# Reading point mutations in a minibinder against UPF0213 protein SP_1535

The target is UPF0213 protein SP_1535.

Target sequence: MDHKAYMYVLECRDGSYYIGYTTDMRRRLAIHNSGKGAKYTRARLPVKLIYAQGFASKEEAMSAEALLKRKKRPQKEEFLSENQDRNLLSYFEESWGVL

Starting binder: SERLRYLYNEFEILLELIKDVNKKLAKLIREIMEEIEEYMEIEDKISPQELEDMIEFFARDAGNVSSEIEEILEAYRKANQ

Here is the predicted structure of the unmutated complex.
Amino acid sequence: MDHKAYMYVLECRDGSYYIGYTTDMRRRLAIHNSGKGAKYTRARLPVKLIYAQGFASKEEAMSAEALLKRKKRPQKEEFLSENQDRNLLSYFEESWGVL
Amino acid sequence: SERLRYLYNEFEILLELIKDVNKKLAKLIREIMEEIEEYMEIEDKISPQELEDMIEFFARDAGNVSSEIEEILEAYRKANQ
Repeated sequence: MDHKAYMYVLECRDGSYYIGYTTDMRRRLAIHNSGKGAKYTRARLPVKLIYAQGFASKEEAMSAEALLKRKKRPQKEEFLSENQDRNLLSYFEESWGVL
Repeated sequence: SERLRYLYNEFEILLELIKDVNKKLAKLIREIMEEIEEYMEIEDKISPQELEDMIEFFARDAGNVSSEIEEILEAYRKANQ
């Protein structure tokens, strides 16, 4: 992978979405899964990575994060369904195993 | 630190928006604010990377909570039409 940053979506236990960005996807997921991450996700464990998209810069990933966060839930779902060709989830599952 | 104080104040605003509408989310916001206060007390005792990670998580939480509040208030208004 030659991406500099990622925007990602976690599905929480109650079905809510947590949208974030990171420059180190593997490290960020490890933090969430260990229960040391954001209180939003810690309160709603288990969480599951359902989408990740790579970007050439941190600024682009942050912009994508912000735009997706502002959408209402049906539009978030639409975004995810329409952009599966960019979804790195399968790549990360193959590279790192269970997410 | 100024960044932790700004985040705390942001969650205070969010709490006021939702506290009478959704008790579960209000409780989460109060827990986040408590955690920010805890980090204010120990920020000189933890690594700079750990502090930066938590500040980023608090900022991400503020955005995700704000989005959830908007959805809840929209549904609340529609139910009372």

Every structure and effect described here comes from a computed prediction of the interface, not from measurement.

## 1. N64E

With N64E, the binder may well bind less avidly than the starting design, our first reference. N64, on binder helix 3, lies against target Y18 and Y40 and hydrogen bonds to the backbone of target I19. The mutant cannot be placed reliably on the target, so its contacts are unknown. Glutamate is longer, charged and lacks the amide's donor group, any of which could spoil that fit. N64 stays.

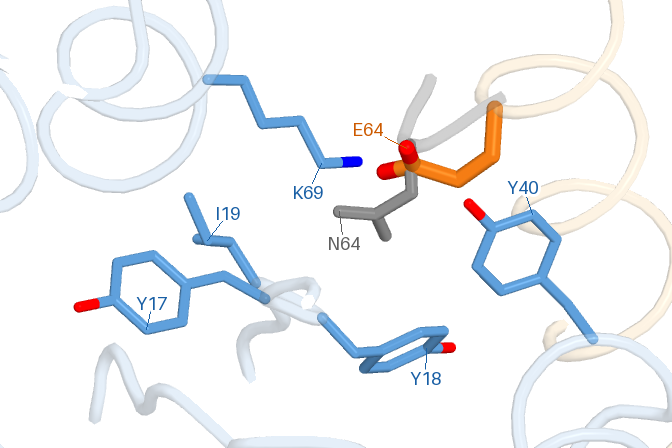
N64E, with the old side chain in gray, the new one in orange, and target residues including Y18, I19 and Y40 in blue. Each close-up shows one of several predicted models, with close polar atoms joined by dashes; the description keeps to bonds found in a majority of the models.

## 2. E71N

Introduced into this binder, E71N is a predicted setback for binding. E71, further along helix 3, forms a salt bridge with target K76 and a hydrogen bond to the backbone of target R73. No dependable complex emerges for the mutant, but a shorter, neutral asparagine would give up both charge and reach. The reference is unchanged.

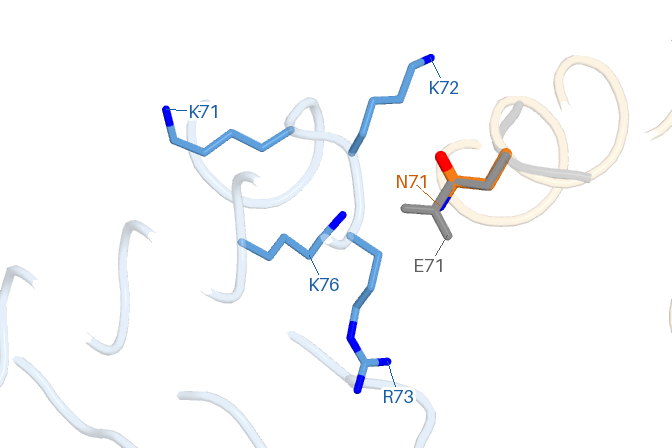
E71N beside target K71, K72, R73 and K76.

## 3. Y6F

For Y6F, the computed affinity is similar to that of the reference. Position 6 is on binder helix 1, and neither ring keeps up any contact with the target, so the missing hydroxyl probably matters little to the interface. The mutation is not kept.

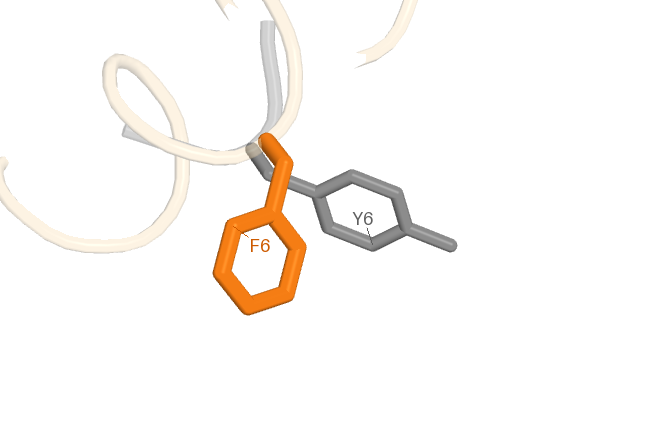
Y6F, with no target residue near enough to be drawn.

## 4. R60S

With R60S in place, the binder is predicted to bind better. R60, on helix 3, rests against target Y21 and forms a salt bridge with target E65, but it also brings a positive charge close to target K69. Serine sits against target Y18, hydrogen bonds to E65, and bonds to K69 through its own backbone.

Elsewhere, binder Q49 meets target R27, binder D53 pairs with target R28, and binder E56 meets target Y21, although binder E71 loses its salt bridge to target K76. Removing bulk and repulsion plausibly lets the helix settle better. This mutant becomes the reference.

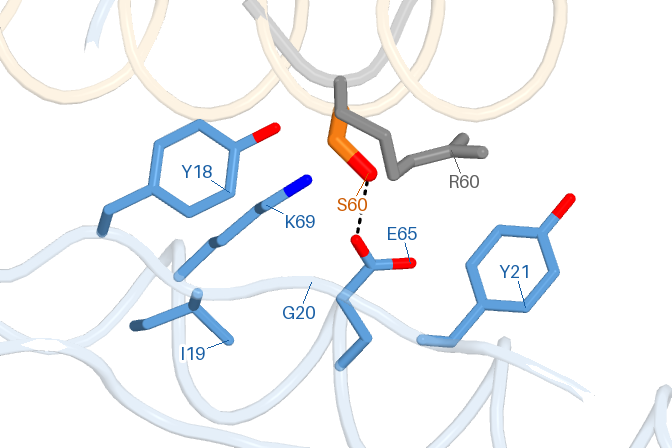
R60S among target Y18, Y21, E65 and K69.

## 5. I32D and D61F

Applied together, I32D and D61F yield a far looser binder in the prediction. Binder I32, on helix 2, leans on target K39. Binder D61, on helix 3, hydrogen bonds to target Y18 and to the backbone of target K39 and Y40.

The mutant has no trustworthy binding arrangement. One mutation puts charge into a nonpolar contact and the other removes a hydrogen bonding side chain, so either could be responsible. Both are dropped.

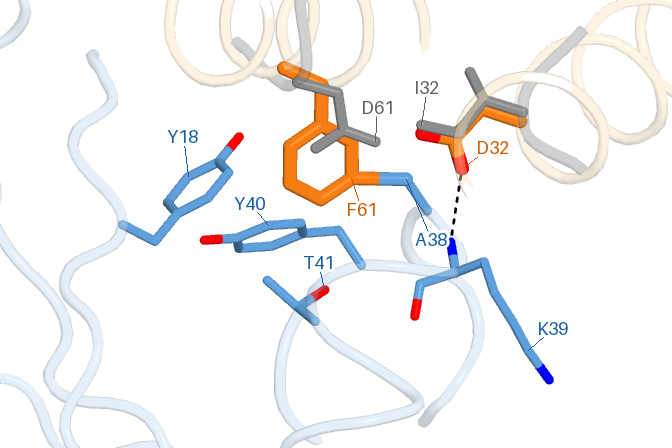
D61F and I32D near target Y18, A38, K39 and Y40.

## 6. E31D and E71Q

With E31D and E71Q, the modelled binder appears to bind less tightly. Binder E31, on helix 2, lies along target K39, which the shorter aspartate only grazes. Binder E71 now merely brushes target K71, K72 and R73, and glutamine makes similarly faint contact with target K76.

Binder E35 gains contact with K39, while binder D61 loses its bond to the backbone of target Y40. The cost cannot be assigned to either mutation alone, and neither is kept.

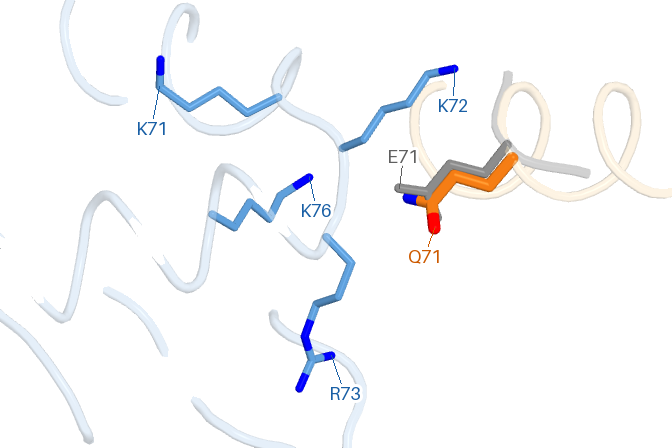
E71Q with target K71, K72, R73 and K76.

## 7. F57Y

With F57Y, the binder is expected to bind less avidly. F57, on helix 3, nestles among target R28, I31, H32, G37 and A38, and tyrosine touches the same residues. The losses are elsewhere: the salt bridge from binder D53 to target R28, and the hydrogen bonds from binder D61 to the target K39 backbone and from binder S67 to target K76. Making room for the hydroxyl may nudge the helix out of position. The reference stands.

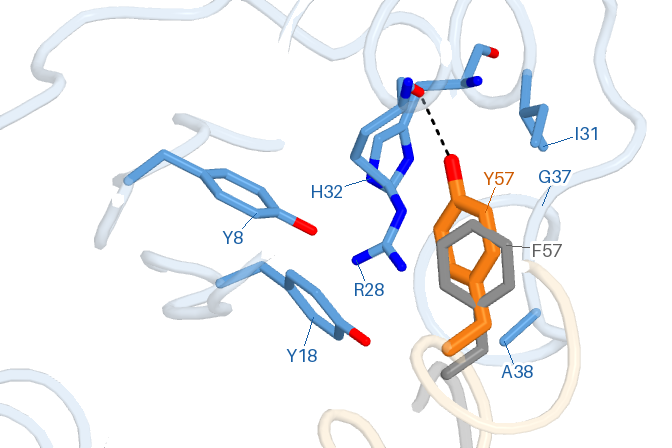
F57Y against target R28, I31, H32, G37 and A38.

## 8. E52Y and E68W

Introduced together, E52Y and E68W are a large predicted setback for binding. Both glutamates are on binder helix 3, where E52 pairs with target K58, and E68 pairs with target R44 and hydrogen bonds to target Y40. The prediction finds no convincing placement for the mutant. Lost charge pairing or added aromatic bulk could explain this, but the two sites cannot be separated. Both glutamates stay.

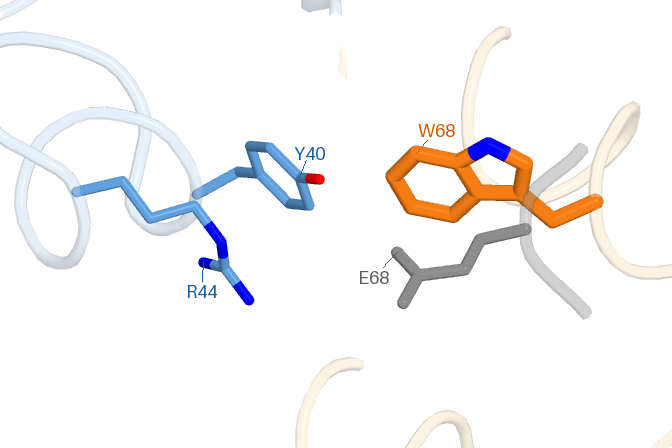
E68W next to target Y40 and R44.

## 9. M33K and I42K

For the mutant carrying M33K and I42K, the computed affinity is higher than that of the reference. Both positions are on binder helix 2, and neither has lasting contact with the target before or after. Binder S60 gains a hydrogen bond to target Y18, but the contacts do not explain how the lysines help or which one matters. Both join R60S in the new reference.

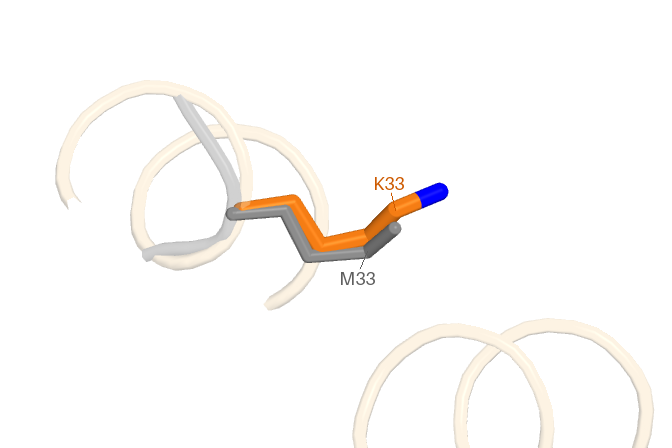
M33K, with no target residue close enough to appear.

## 10. S60N

With S60N in place, the binder is predicted to bind worse. In the reference, binder S60 hydrogen bonds to target Y18, E65 and K69 and to the backbone of target I19. Asparagine rests against target Y18 and G20 and, of those bonds, keeps only the one from its own backbone to K69.

Binder D61 gains a bond to Y18, while binder S67 loses its bond to target K76. The larger amide seems to give up serine's network without enough in return, so S60 stays.

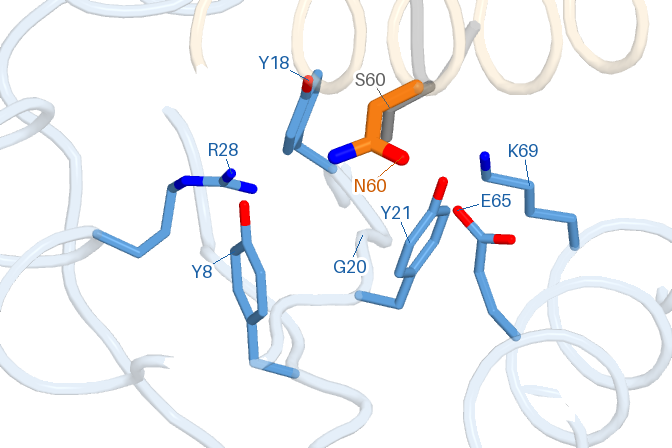
S60N among target Y18, G20, E65 and K69.

## 11. S60D

Applied to this binder, S60D yields predicted binding about equivalent to the reference. Like asparagine, aspartate sits against target Y18 and G20, and binder D61 again gains a bond to Y18. Aspartate, however, also forms salt bridges with target R28 and K69, at the price of lying near the negative target E65. Those bridges plausibly offset the loss of serine's hydrogen bonds in a way the neutral amide cannot. The reference keeps serine.

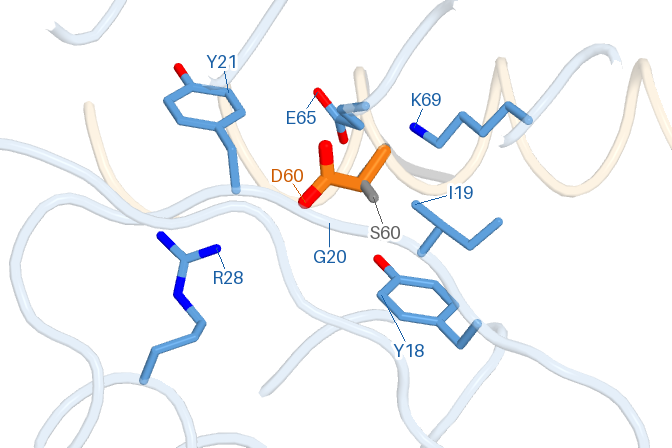
S60D among target Y18, G20, R28, E65 and K69.

## 12. E35K

With E35K, the modelled binder appears to bind less tightly. E35, on helix 2, forms a salt bridge with target R42. Lysine instead puts a positive charge beside that arginine and lies against target K39. Binder E31 loses contact with K39, and binder S60 loses its bonds to target Y18 and I19, though binder D61 gains one to Y18. Turning attraction into repulsion is the likeliest cause, and the mutation is discarded.

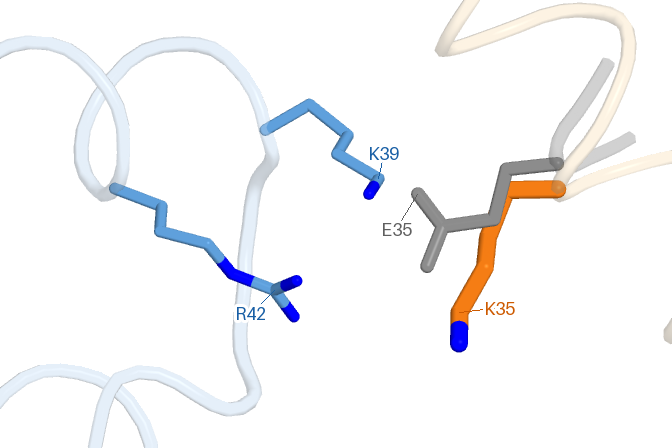
E35K beside target K39 and R42.

## 13. E31D and N64F

With E31D and N64F, the binder is expected to bind far less avidly. Binder E31 normally touches target K39, while binder N64 fits against target Y18 and Y40 and bonds to the target I19 backbone. The mutant's position on the target is too uncertain to read contacts from.

A phenyl ring cannot make that hydrogen bond, and N64E also fares poorly, which makes position 64 a suspect. Still, E31D is never tested alone and may contribute. Neither is kept.

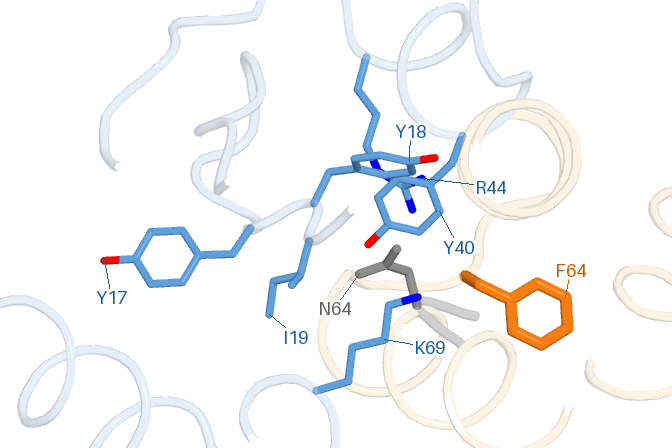
N64F laid onto the earlier design's pose, near target Y18, I19, Y40 and R44.

## 14. L28F

Introduced into this binder, L28F is a predicted setback for binding. On helix 2, leucine and phenylalanine both contact target K39 and Y40. Binder E31 gains a salt bridge to K39 and binder D53 reaches target I31, but binder D61 loses its packing and backbone bond with Y40, and binder N64 comes away from target Y18. The bigger ring may be prying helix 3 off these tyrosines. L28 stays.

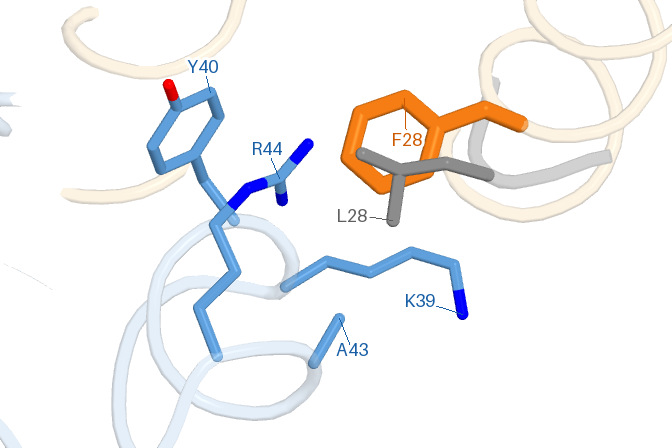
L28F beside target K39, Y40, A43 and R44.

## 15. E31Q and S60W

For the mutant carrying E31Q and S60W, the computed affinity is far lower than that of the reference. Binder Q31 still touches target K39. Binder W60 presses against target Y18 and K69 but makes none of serine's hydrogen bonds. Binder E56 also leaves target Y21, and binder S67 loses its bonds to target K76 and the K69 backbone.

Crowding by tryptophan would fit the other results at position 60, although a share for E31Q cannot be excluded. Both are dropped.

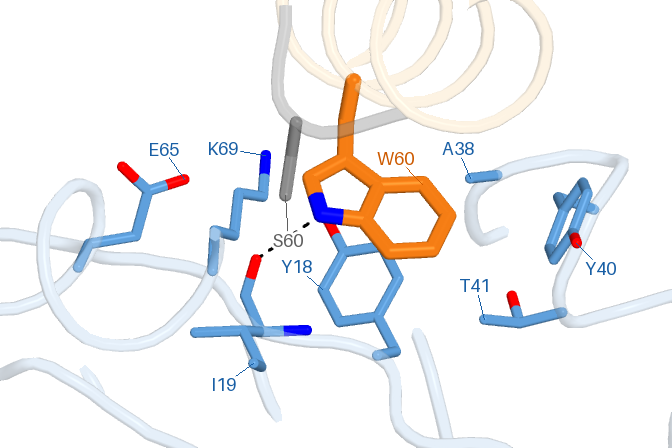
S60W among target Y18, I19, Y40, E65 and K69.

## 16. F57D

With F57D in place, the binder is predicted to bind worse. Aspartate forms a salt bridge with target R28 and still touches target A38, but gives up the ring's contacts with target I31, H32 and G37. Binder Q49 also loses contact with target R27, and binder S60 no longer bonds to target E65. Charge pairing apparently cannot replace nonpolar packing here, and the reference is unchanged.

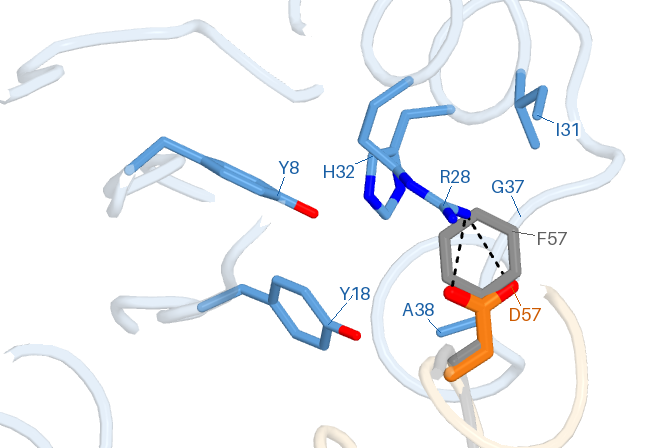
F57D facing target R28, I31, H32, G37 and A38.

## 17. F57I

Applied to this binder, F57I yields a far tighter binder in the prediction. Isoleucine keeps the contacts with target R28, I31 and A38, lets go of target H32 and G37, and hydrogen bonds through its backbone to target Y18. Nearby, binder M54 meets G37, binder D53 meets I31, and binder E52 pairs with target K58.

In exchange, binder S60 loses its bonds to target Y18 and I19, and binder D61 its bond to the target K39 backbone. Given the tyrosine and aspartate results, a compact nonpolar side chain probably preserves the packing while letting the helix seat more closely. This mutant becomes the reference.

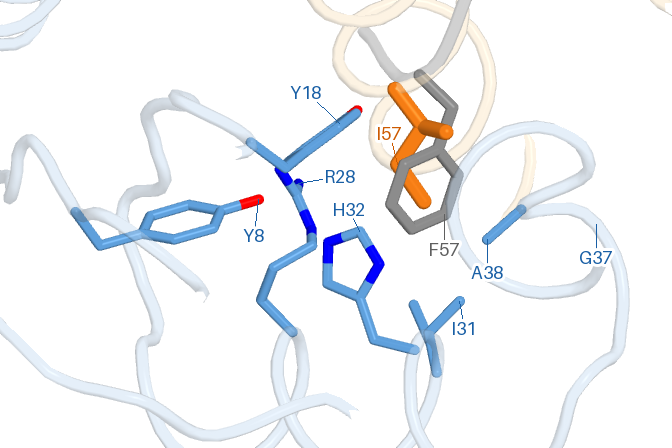
F57I with target Y18, R28, I31, H32, G37 and A38.

## 18. N22D

With N22D, the modelled binder appears to bind about as tightly as the reference. Position 22 is in a binder loop, and neither residue engages the target consistently. Binder I57 loses its contact with target A38, with no evident cost. The mutation is not carried forward.

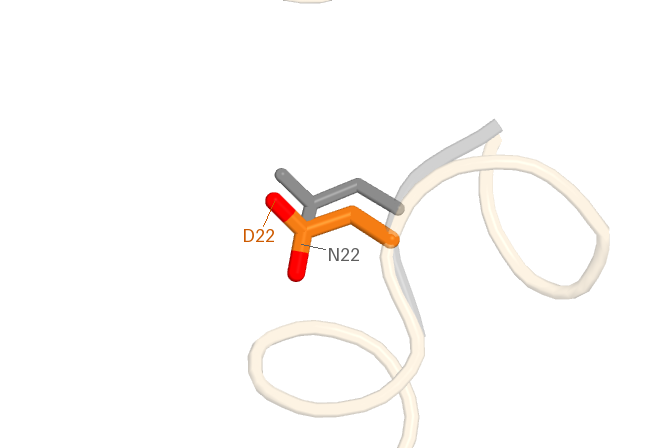
N22D, with no target residue within drawing range.

## The resulting design and what the target wants

The best design overall is mutant 17, which carries M33K, I42K, F57I and R60S. It is predicted to bind far better than the starting binder, and its interface is modelled with confidence.

Final sequence: SERLRYLYNEFEILLELIKDVNKKLAKLIREIKEEIEEYMEKEDKISPQELEDMIEIFASDAGNVSSEIEEILEAYRKANQ

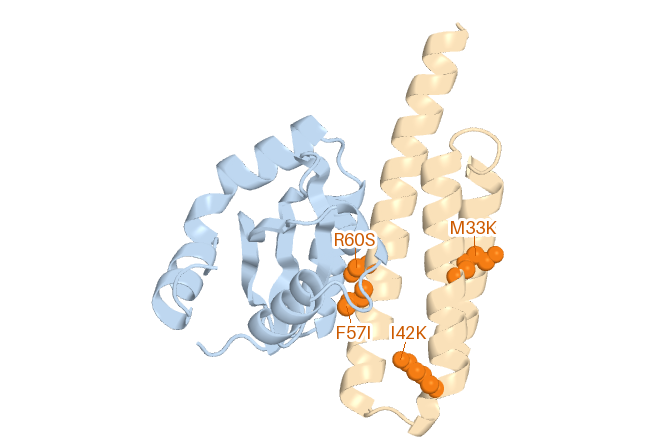
The whole final complex, with the target in pale blue, the binder in pale orange, and the side chains that differ from the start as orange spheres.

The predictions favor an interface carried by binder helix 3. Position 57 does best with a compact hydrophobic side chain against target R28, I31 and A38, where isoleucine beats both aromatic rings and aspartate. Position 60 suits a small residue with good polar partners: serine, or aspartate with its salt bridges, rather than arginine or asparagine. Binder N64 is worth preserving for its fit against target Y18, Y40 and the I19 backbone. On helix 2, binder L28, E31 and I32 cover target K39, with leucine preferred to phenylalanine at 28.

Around this core, the predictions favor acidic binder residues facing the target's basic ones. Binder E52, D53, E56, E68 and E74 between them pair with target R27, R28, R44, K58 and K72. Lysines at binder positions 33 and 42 help as a pair, for reasons the contacts leave open.

The predictions argue against positive charge beside target R42 or K69, and against trading binder E71 for asparagine, at least in the starting design. Large aromatics in place of polar interface residues on helix 3 also look risky: every mutant with one at binder position 52, 60, 61, 64 or 68 fares far worse, although each of those mutations comes paired with another.